# Substitutions in a nanobody directed at a RelE/StbE toxin

The nanobody covered a surface formed by the N-terminal strand and neighbouring helices of a bacterial type II toxin-antitoxin mRNA interferase of the RelE/StbE family. All structures and binding changes came from a prediction model's assessment of each interface, and none was measured.

Target sequence: MFQIRFLEKANHQLKKLEKNKTYKIQFKAVVKALAYLEQNPKHPSLKTHRYSGFSFVKKQVFEAYAQNHTSGAYRIFWYYGENNTIVIISITAHP

Starting nanobody: QVQLQESGGGLVQPGGSLRLSCAASGTNIIVTTMGWYRQAPGKERELVASIAIGGTTKYAESVEGRFTISRDNVKNTLYLQMNSLKPEDTAMYYCRDNSRNSWGQGTQVTVSS

Structure prediction before any mutation:
């Protein structure tokens, strides 16, 4: 099981999403996706794949989906950190 | 900023029970791995129990079957139910937000006859 850590941008995005009650479905989907990442980043519902953005990150970045059965799933961008860690770069509807 | 405030510690006889609470602000405990740690005099701080984002719990072998970690998402509060307490459980107990590496101030638990 991985430890989840958040970069500051991801922290702010997550707080904004949590506080907006219009987006409760999207927030729940993000929480569920974070739980999957924690257990297994290869879980099929995440559709984990390599991502070429965030050039300031010196490690391979991955994109995962927070599926919510709507037209616009939130995306979670992350990389493998040290000591069995997943570092969350960004959580957004649009990269 | 994350703020964690522990309470519920105290003096208790062997075999007794205590419930520790950790009130969180500046974070939602459901989006982070939360843990209870303890430090006895002259020893390193050690993990007692943790609860993952998905709800999976882990316990140190020395407390398994006696302690139960839980959370109340409405109150944004983490709990540690401590049963069948032993003198060896005497320590300062700390709440931690593992995802943000944030610690509470600690609450003292003393188990003595």
């Amino acid at each position: 099981m991985f430890q989840i850590r958040f970069l500051e941008k991801a922290n702010h995005q997550l707080k904004k999403l949590e506080k907006n009650k219009t987006y409760k479905i999207q927030f729940k989907a993000v929480v569920k996706a974070l739980a999957y990442l924690e257990q297994n980043p290869k879980h099929p519902s995440l559709k984990t794949h390599r991502y070429s953005g965030f050039s300031f990150v010196k490690k391979q970045v991955f994109e995962a989906y927070a599926q919510n059965h709507t037209s616009g799933a939130y995306r979670i961008f992350w990389y493998y950190g040290e000591n069995n860690t997943i570092v969350i770069i960004s959580i957004t509807a649009h990269p | 900023q994350v703020q964690l405030q522990e309470s519920g510690g105290g003096l208790v006889q062997p075999g007794g029970s205590l419930r520790l609470s950790c009130a969180a602000s500046g974070t939602n405990i459901i989006v982070t791995t939360m843990g209870w740690y303890r430090q006895a005099p002259g020893k390193e701080r050690e993990l007692v129990a943790s609860i993952a984002i998905g709800g999976t719990t882990k316990y140190a072998e020395s407390v398994e079957g006696r302690f139960t970690i839980s959370r109340d998402n409405v109150k944004n509060t983490l709990y540690l139910q401590m049963n069948s307490l032993k003198p060896e459980d005497t320590a300062m107990y700390y709440c931690r937000d593992n995802s943000r590496n944030s610690w509470g101030q600690g609450t003292q638990v003393t188990v003595s006859s």

Residues are numbered sequentially along each chain, without an antibody numbering scheme. CDR1 lay against target L14, E18 and F27 and reached E38. CDR2 met target M1, I4, L34, A35 and E38, while CDR3 followed the strand from I4 to F6 and reached N11. Each substitution was made in the working design, the best nanobody up to that point.

## G54R

The backbone of binder G54, in CDR2, hydrogen-bonded to target E38. With arginine there, predicted affinity was much lower. No reliable binding pose emerged, possibly because this part of the loop needed glycine's compactness or flexibility.

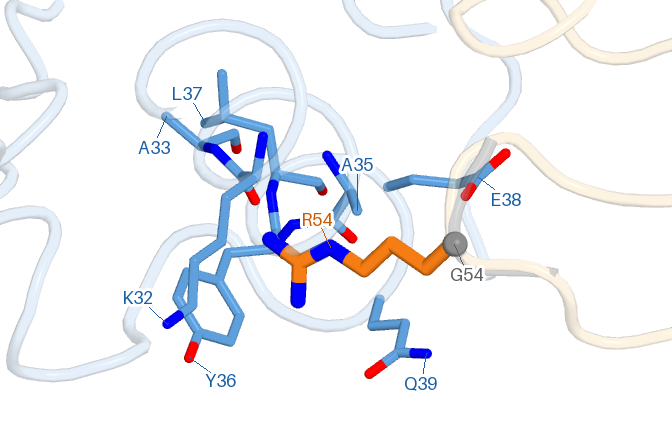
G54R overlaid on the earlier pose near target A35, E38 and Q39, with the old side chain gray, the new one orange and target residues blue. These views use one predicted model apiece and draw its polar contacts as dashes; the description keeps to bonds found in a majority of the models.

## R100V

In CDR3, binder R100 packed against target F6 and hydrogen-bonded to N11. Valine reduced predicted binding. It made no consistent target contact, probably being too short, and its side chain could not form a hydrogen bond.

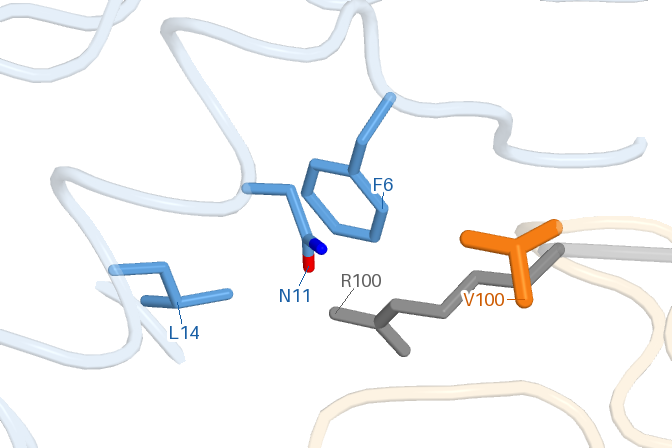
R100V with target F6, N11 and L14.

## I53N

Binder I53, in CDR2, sat among target I4, L34, A35 and E38, with its backbone hydrogen-bonded to E38. Asparagine was expected to reduce affinity. The nanobody adopted another pose, with N53 against target V31, suggesting that a polar amide could not replace this largely hydrophobic anchor.

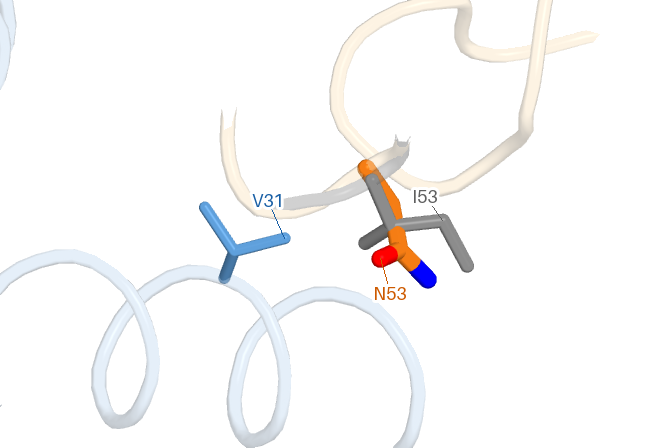
I53N near target V31, with the earlier binder overlaid on the new pose.

## A52G

Binder A52, also in CDR2, only grazed target M1 and E38. Predicted affinity was lower with glycine. I53 lost its packing against target E38, although new contacts appeared elsewhere, including a hydrogen bond from binder T56 to target Q39. Removing the methyl group may have loosened the loop.

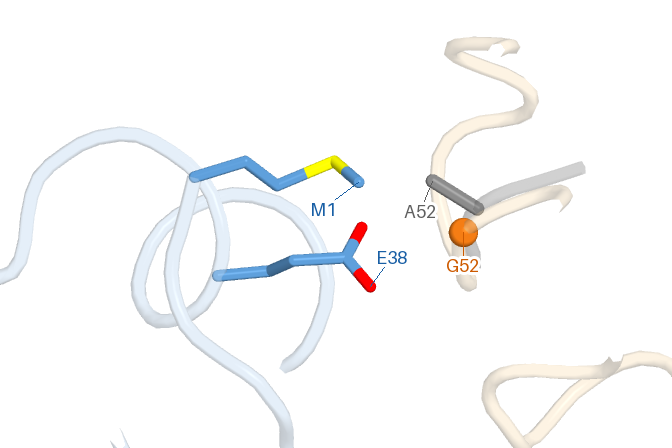
A52G with target M1 and E38.

## S99N

Binder S99, in CDR3, hydrogen-bonded to the backbone of target I4 and packed against F6. Asparagine sharply reduced predicted binding. N99 kept the hydrogen bond but packed against I4 instead, and binder R100 also lost contact with F6. The larger side chain may have disturbed the loop's fit along the strand.

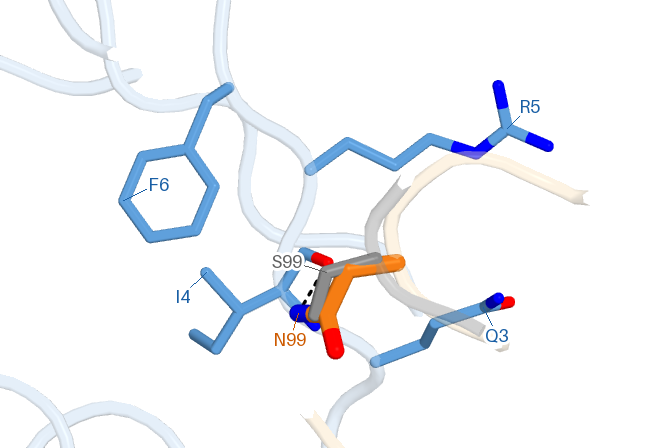
S99N with target Q3, I4, R5 and F6.

## V31M

Binder V31, in CDR1, rested against target L14 and F27. Methionine was expected to reduce affinity greatly, and the variant could not be placed with confidence. Although hydrophobic, the longer side chain probably did not fit this patch.

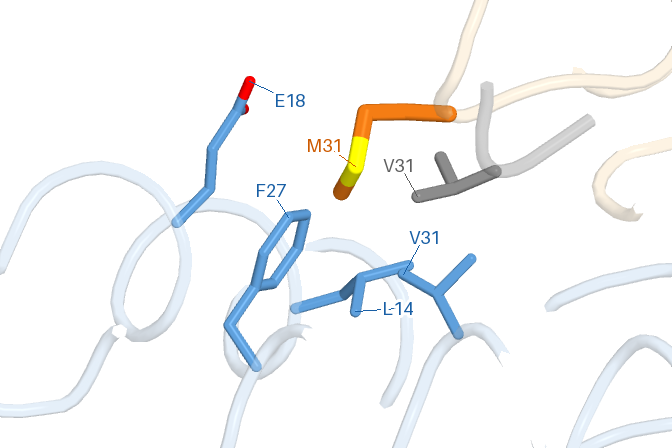
V31M with target L14, E18, F27 and V31.

## T56H

In CDR2, binder T56 packed against target M1. Histidine left predicted binding essentially unchanged, so it was not adopted. H56 made the same contact, suggesting spare room beside the target's N-terminus.

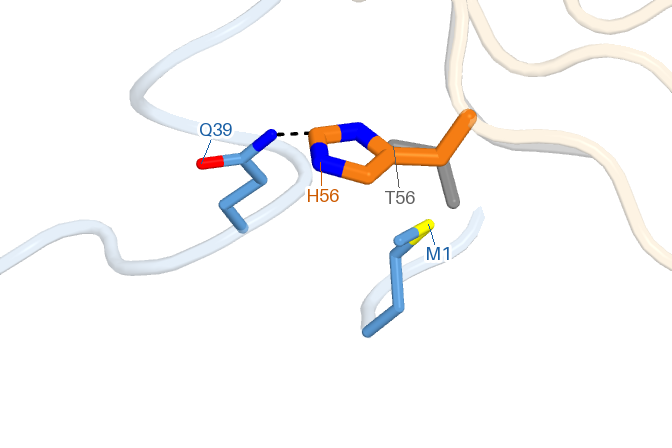
T56H with target M1 and Q39.

## N98Q

Binder N98, in CDR3, formed a backbone hydrogen bond with target R5. Glutamine improved predicted binding, and this variant became the working design. Q98 packed against target Q3, which its extra methylene probably helped it reach, although the bond to R5 was not seen in this model.

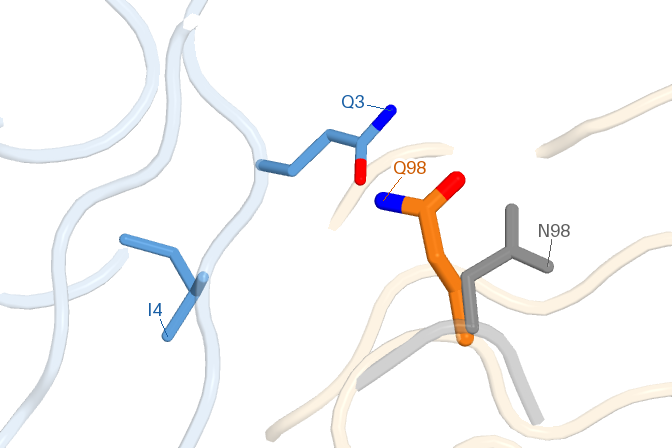
N98Q with target Q3 and I4.

## V31L

Leucine replaced binder V31 against target L14 and F27. Predicted affinity fell steeply. L31 kept both contacts, but neighbouring binder I30 lost its packing against target V31. As with methionine, added bulk seemed to be the problem, here perhaps by displacing CDR1.

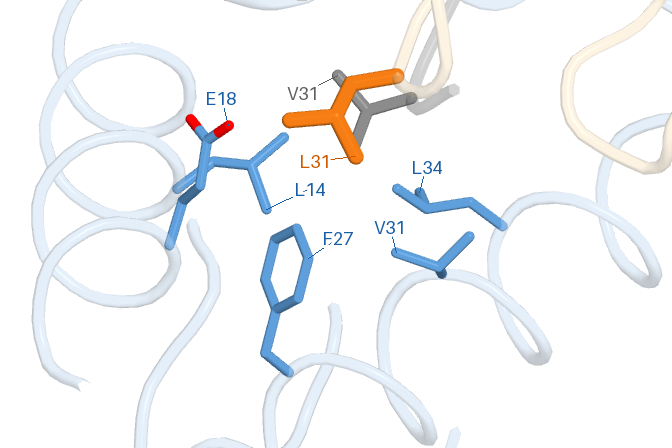
V31L with target L14, E18, F27, V31 and L34.

## S99L

Leucine was placed at binder S99, which contacted the target I4 backbone and F6. Predicted binding was greatly reduced, and no dependable pose was found. With the asparagine result, this pointed to limited space regardless of polarity.

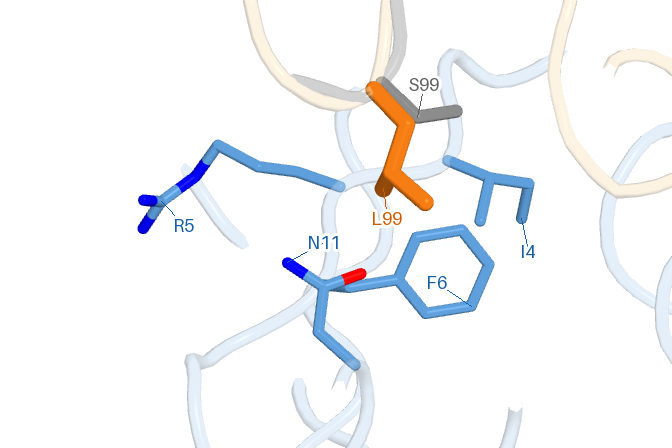
S99L overlaid on the earlier pose near target I4, R5, F6 and N11.

## S99N alongside Q98

Asparagine again replaced binder S99 beside target I4 and F6, now with glutamine at position 98. Predicted affinity was far below that of the working design. This time no convincing pose emerged, so the altered neighbour apparently did not relieve the crowding.

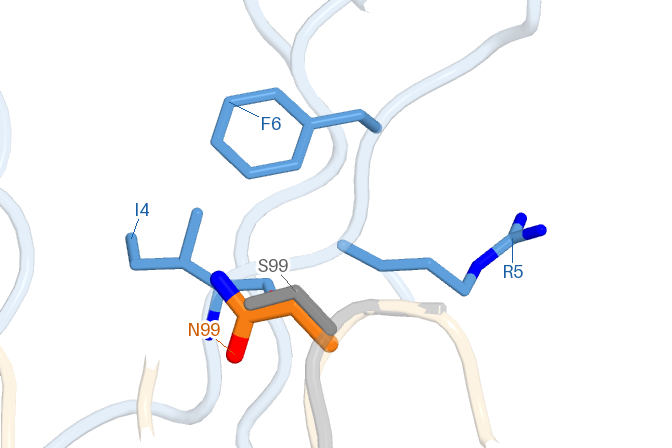
S99N overlaid on the earlier pose near target I4, R5 and F6.

## G54F

Phenylalanine replaced binder G54, whose backbone had bonded to target E38. It was expected to reduce affinity substantially. F54 packed against target A35 and Q39, but the backbone bond disappeared, as did binder I30's contact with target V31 and binder T56's with M1. The ring probably disturbed how the nanobody sat.

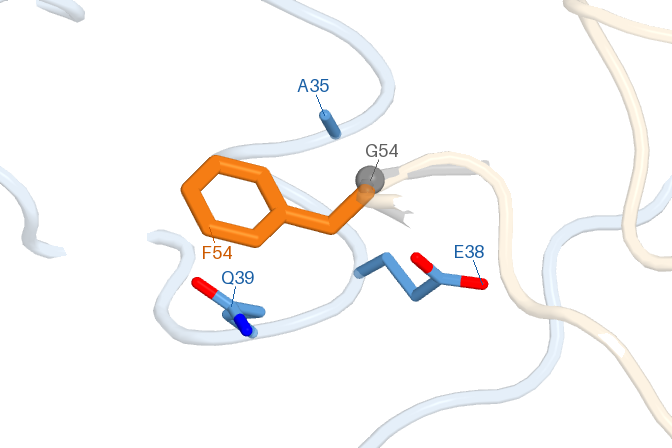
G54F with target A35, E38 and Q39.

## R100T

In the working design, binder R100 both packed against and hydrogen-bonded to target N11. Threonine lowered predicted affinity. The backbone of binder G26 gained a hydrogen bond to target K15, but T100 made no lasting contact. Though polar, it was probably too short, like valine.

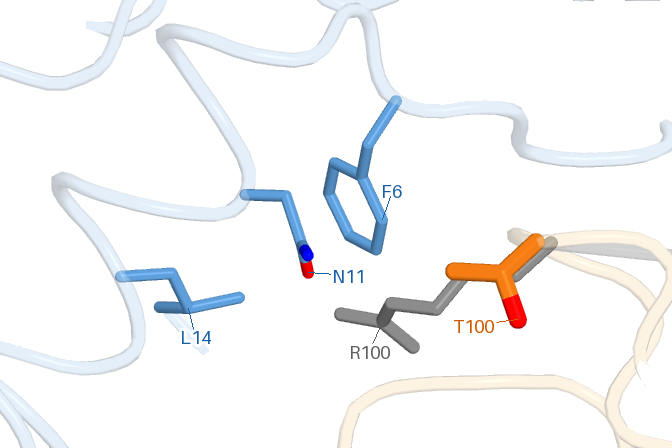
R100T with target F6, N11 and L14.

## N28R

Binder N28, in CDR1, packed against target E18 and hydrogen-bonded to it. Predicted binding was reduced with arginine. R28 retained the packing and formed a salt bridge with E18, so the contacts did not explain the loss.

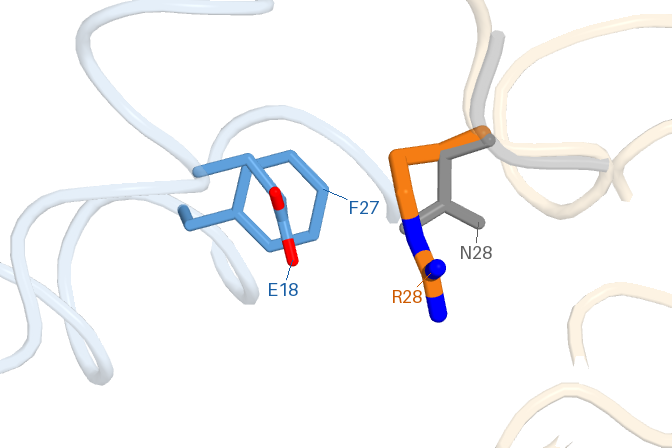
N28R with target E18 and F27.

## R100H

Histidine replaced binder R100, the partner of target N11. It was expected to enhance affinity and joined Q98 in the working design. H100 kept the hydrogen bond, perhaps with less flexibility to lose than arginine. Binder A52 now packed against target M1. The bond between binder G26 and target K15 also appeared, but having accompanied R100T too, it was unlikely to explain the gain alone.

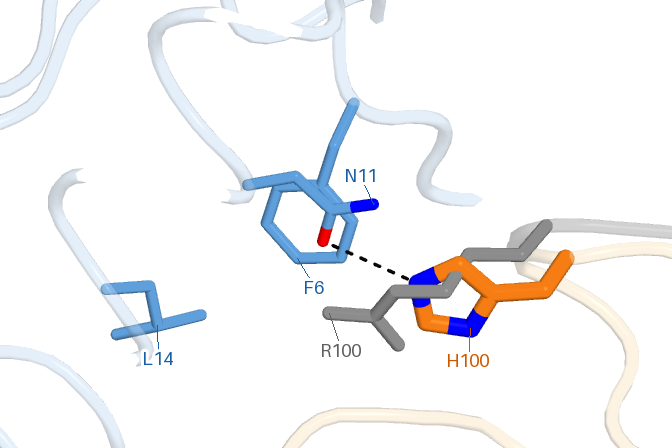
R100H with target F6, N11 and L14.

## A52R

Binder A52, now resting against target M1, was changed to arginine. Predicted affinity was lower. R52 packed against target M1 and E38, hydrogen-bonded to the F2 backbone and formed a salt bridge with E38. These added contacts left the decline unexplained.

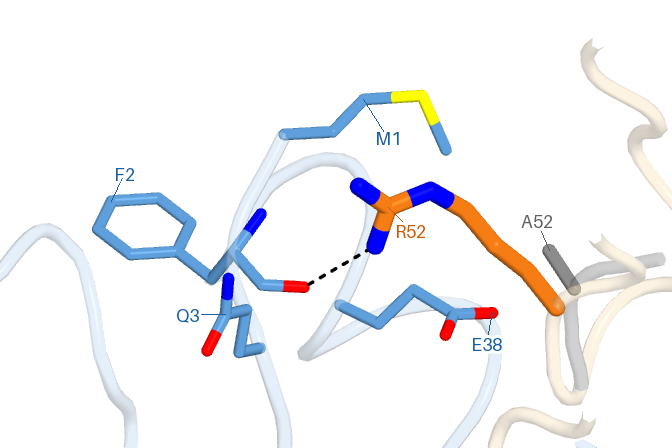
A52R with target M1, F2, Q3 and E38.

## T56Q

Glutamine replaced binder T56 beside target M1. Predicted binding stayed about the same, and threonine was retained. Q56 traded the M1 contact for a hydrogen bond to target Q39, again suggesting a tolerant position.

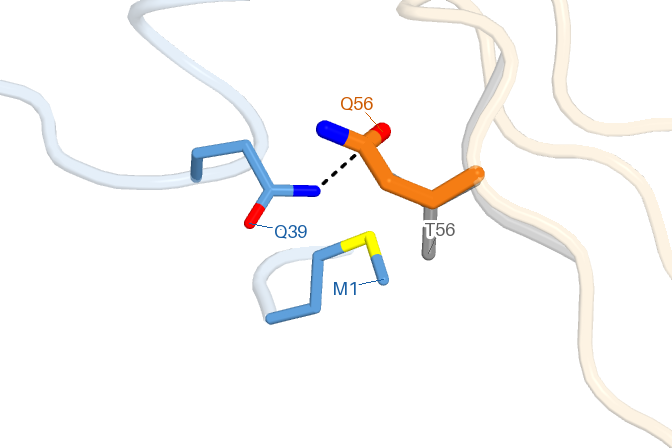
T56Q with target M1 and Q39.

## S99A

Alanine removed the hydroxyl of binder S99, which had bonded to the target I4 backbone and packed against F6. Predicted affinity was higher, and the substitution was kept. A99 lost the hydrogen bond but still packed against F6. Given the asparagine and leucine results, small size appeared to matter more than that bond.

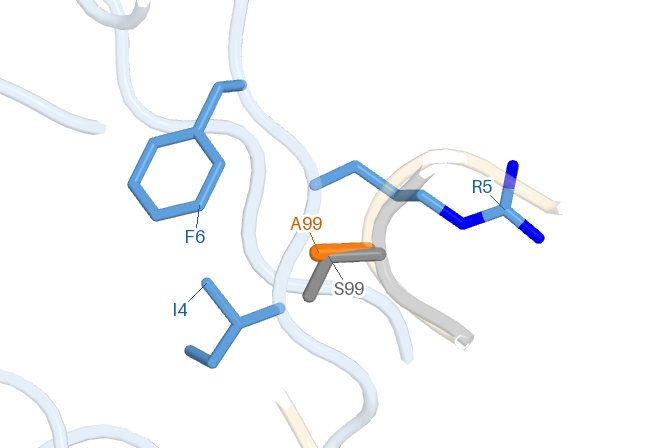
S99A with target I4, R5 and F6.

## The resulting nanobody

The best design combined N98Q, S99A and R100H, all in CDR3. Its predicted affinity was much higher than that of the starting nanobody, and its interface was modelled with confidence. In this model, binder Q98 both packed against target Q3 and formed a backbone hydrogen bond with R5.

Final nanobody: QVQLQESGGGLVQPGGSLRLSCAASGTNIIVTTMGWYRQAPGKERELVASIAIGGTTKYAESVEGRFTISRDNVKNTLYLQMNSLKPEDTAMYYCRDQAHNSWGQGTQVTVSS

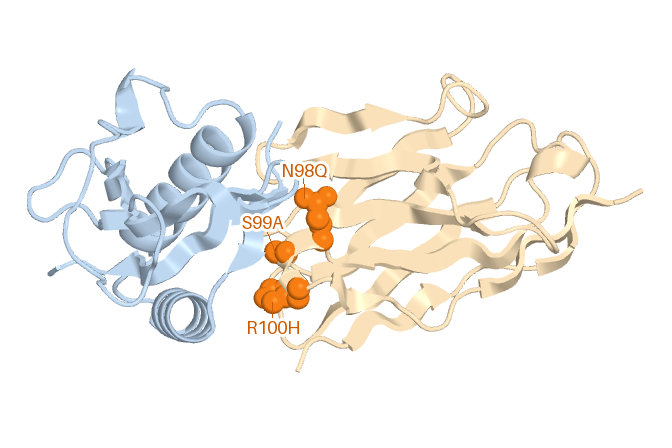
The whole final complex, with the target pale blue, the binder pale orange and the side chains that differ from the start as orange spheres.

## What the predictions favor

The predictions favored two closely fitted hydrophobic anchors: binder V31 against target L14 and F27, and binder I53 among target I4, L34 and A35. Beside the latter, alanine at binder position 52 and glycine at 54 were preferred. Target E38 was held by hydrogen bonds from binder T33 and the I53 backbone, and target E18 by the neutral amide of binder N28.

In CDR3, the preferred side chains were glutamine at 98 to reach target Q3, a small alanine at 99 against F6, and histidine at 100 to hydrogen-bond to N11. Binder position 56 accepted all three polar residues examined.

The largest predicted losses came from added bulk at binder positions 31, 54 and 99. The predictions also argued against a polar amide at 53, glycine at 52, short branched side chains at 100, and arginine at 28 or 52, where predicted affinity fell despite new salt bridges to the target's glutamates.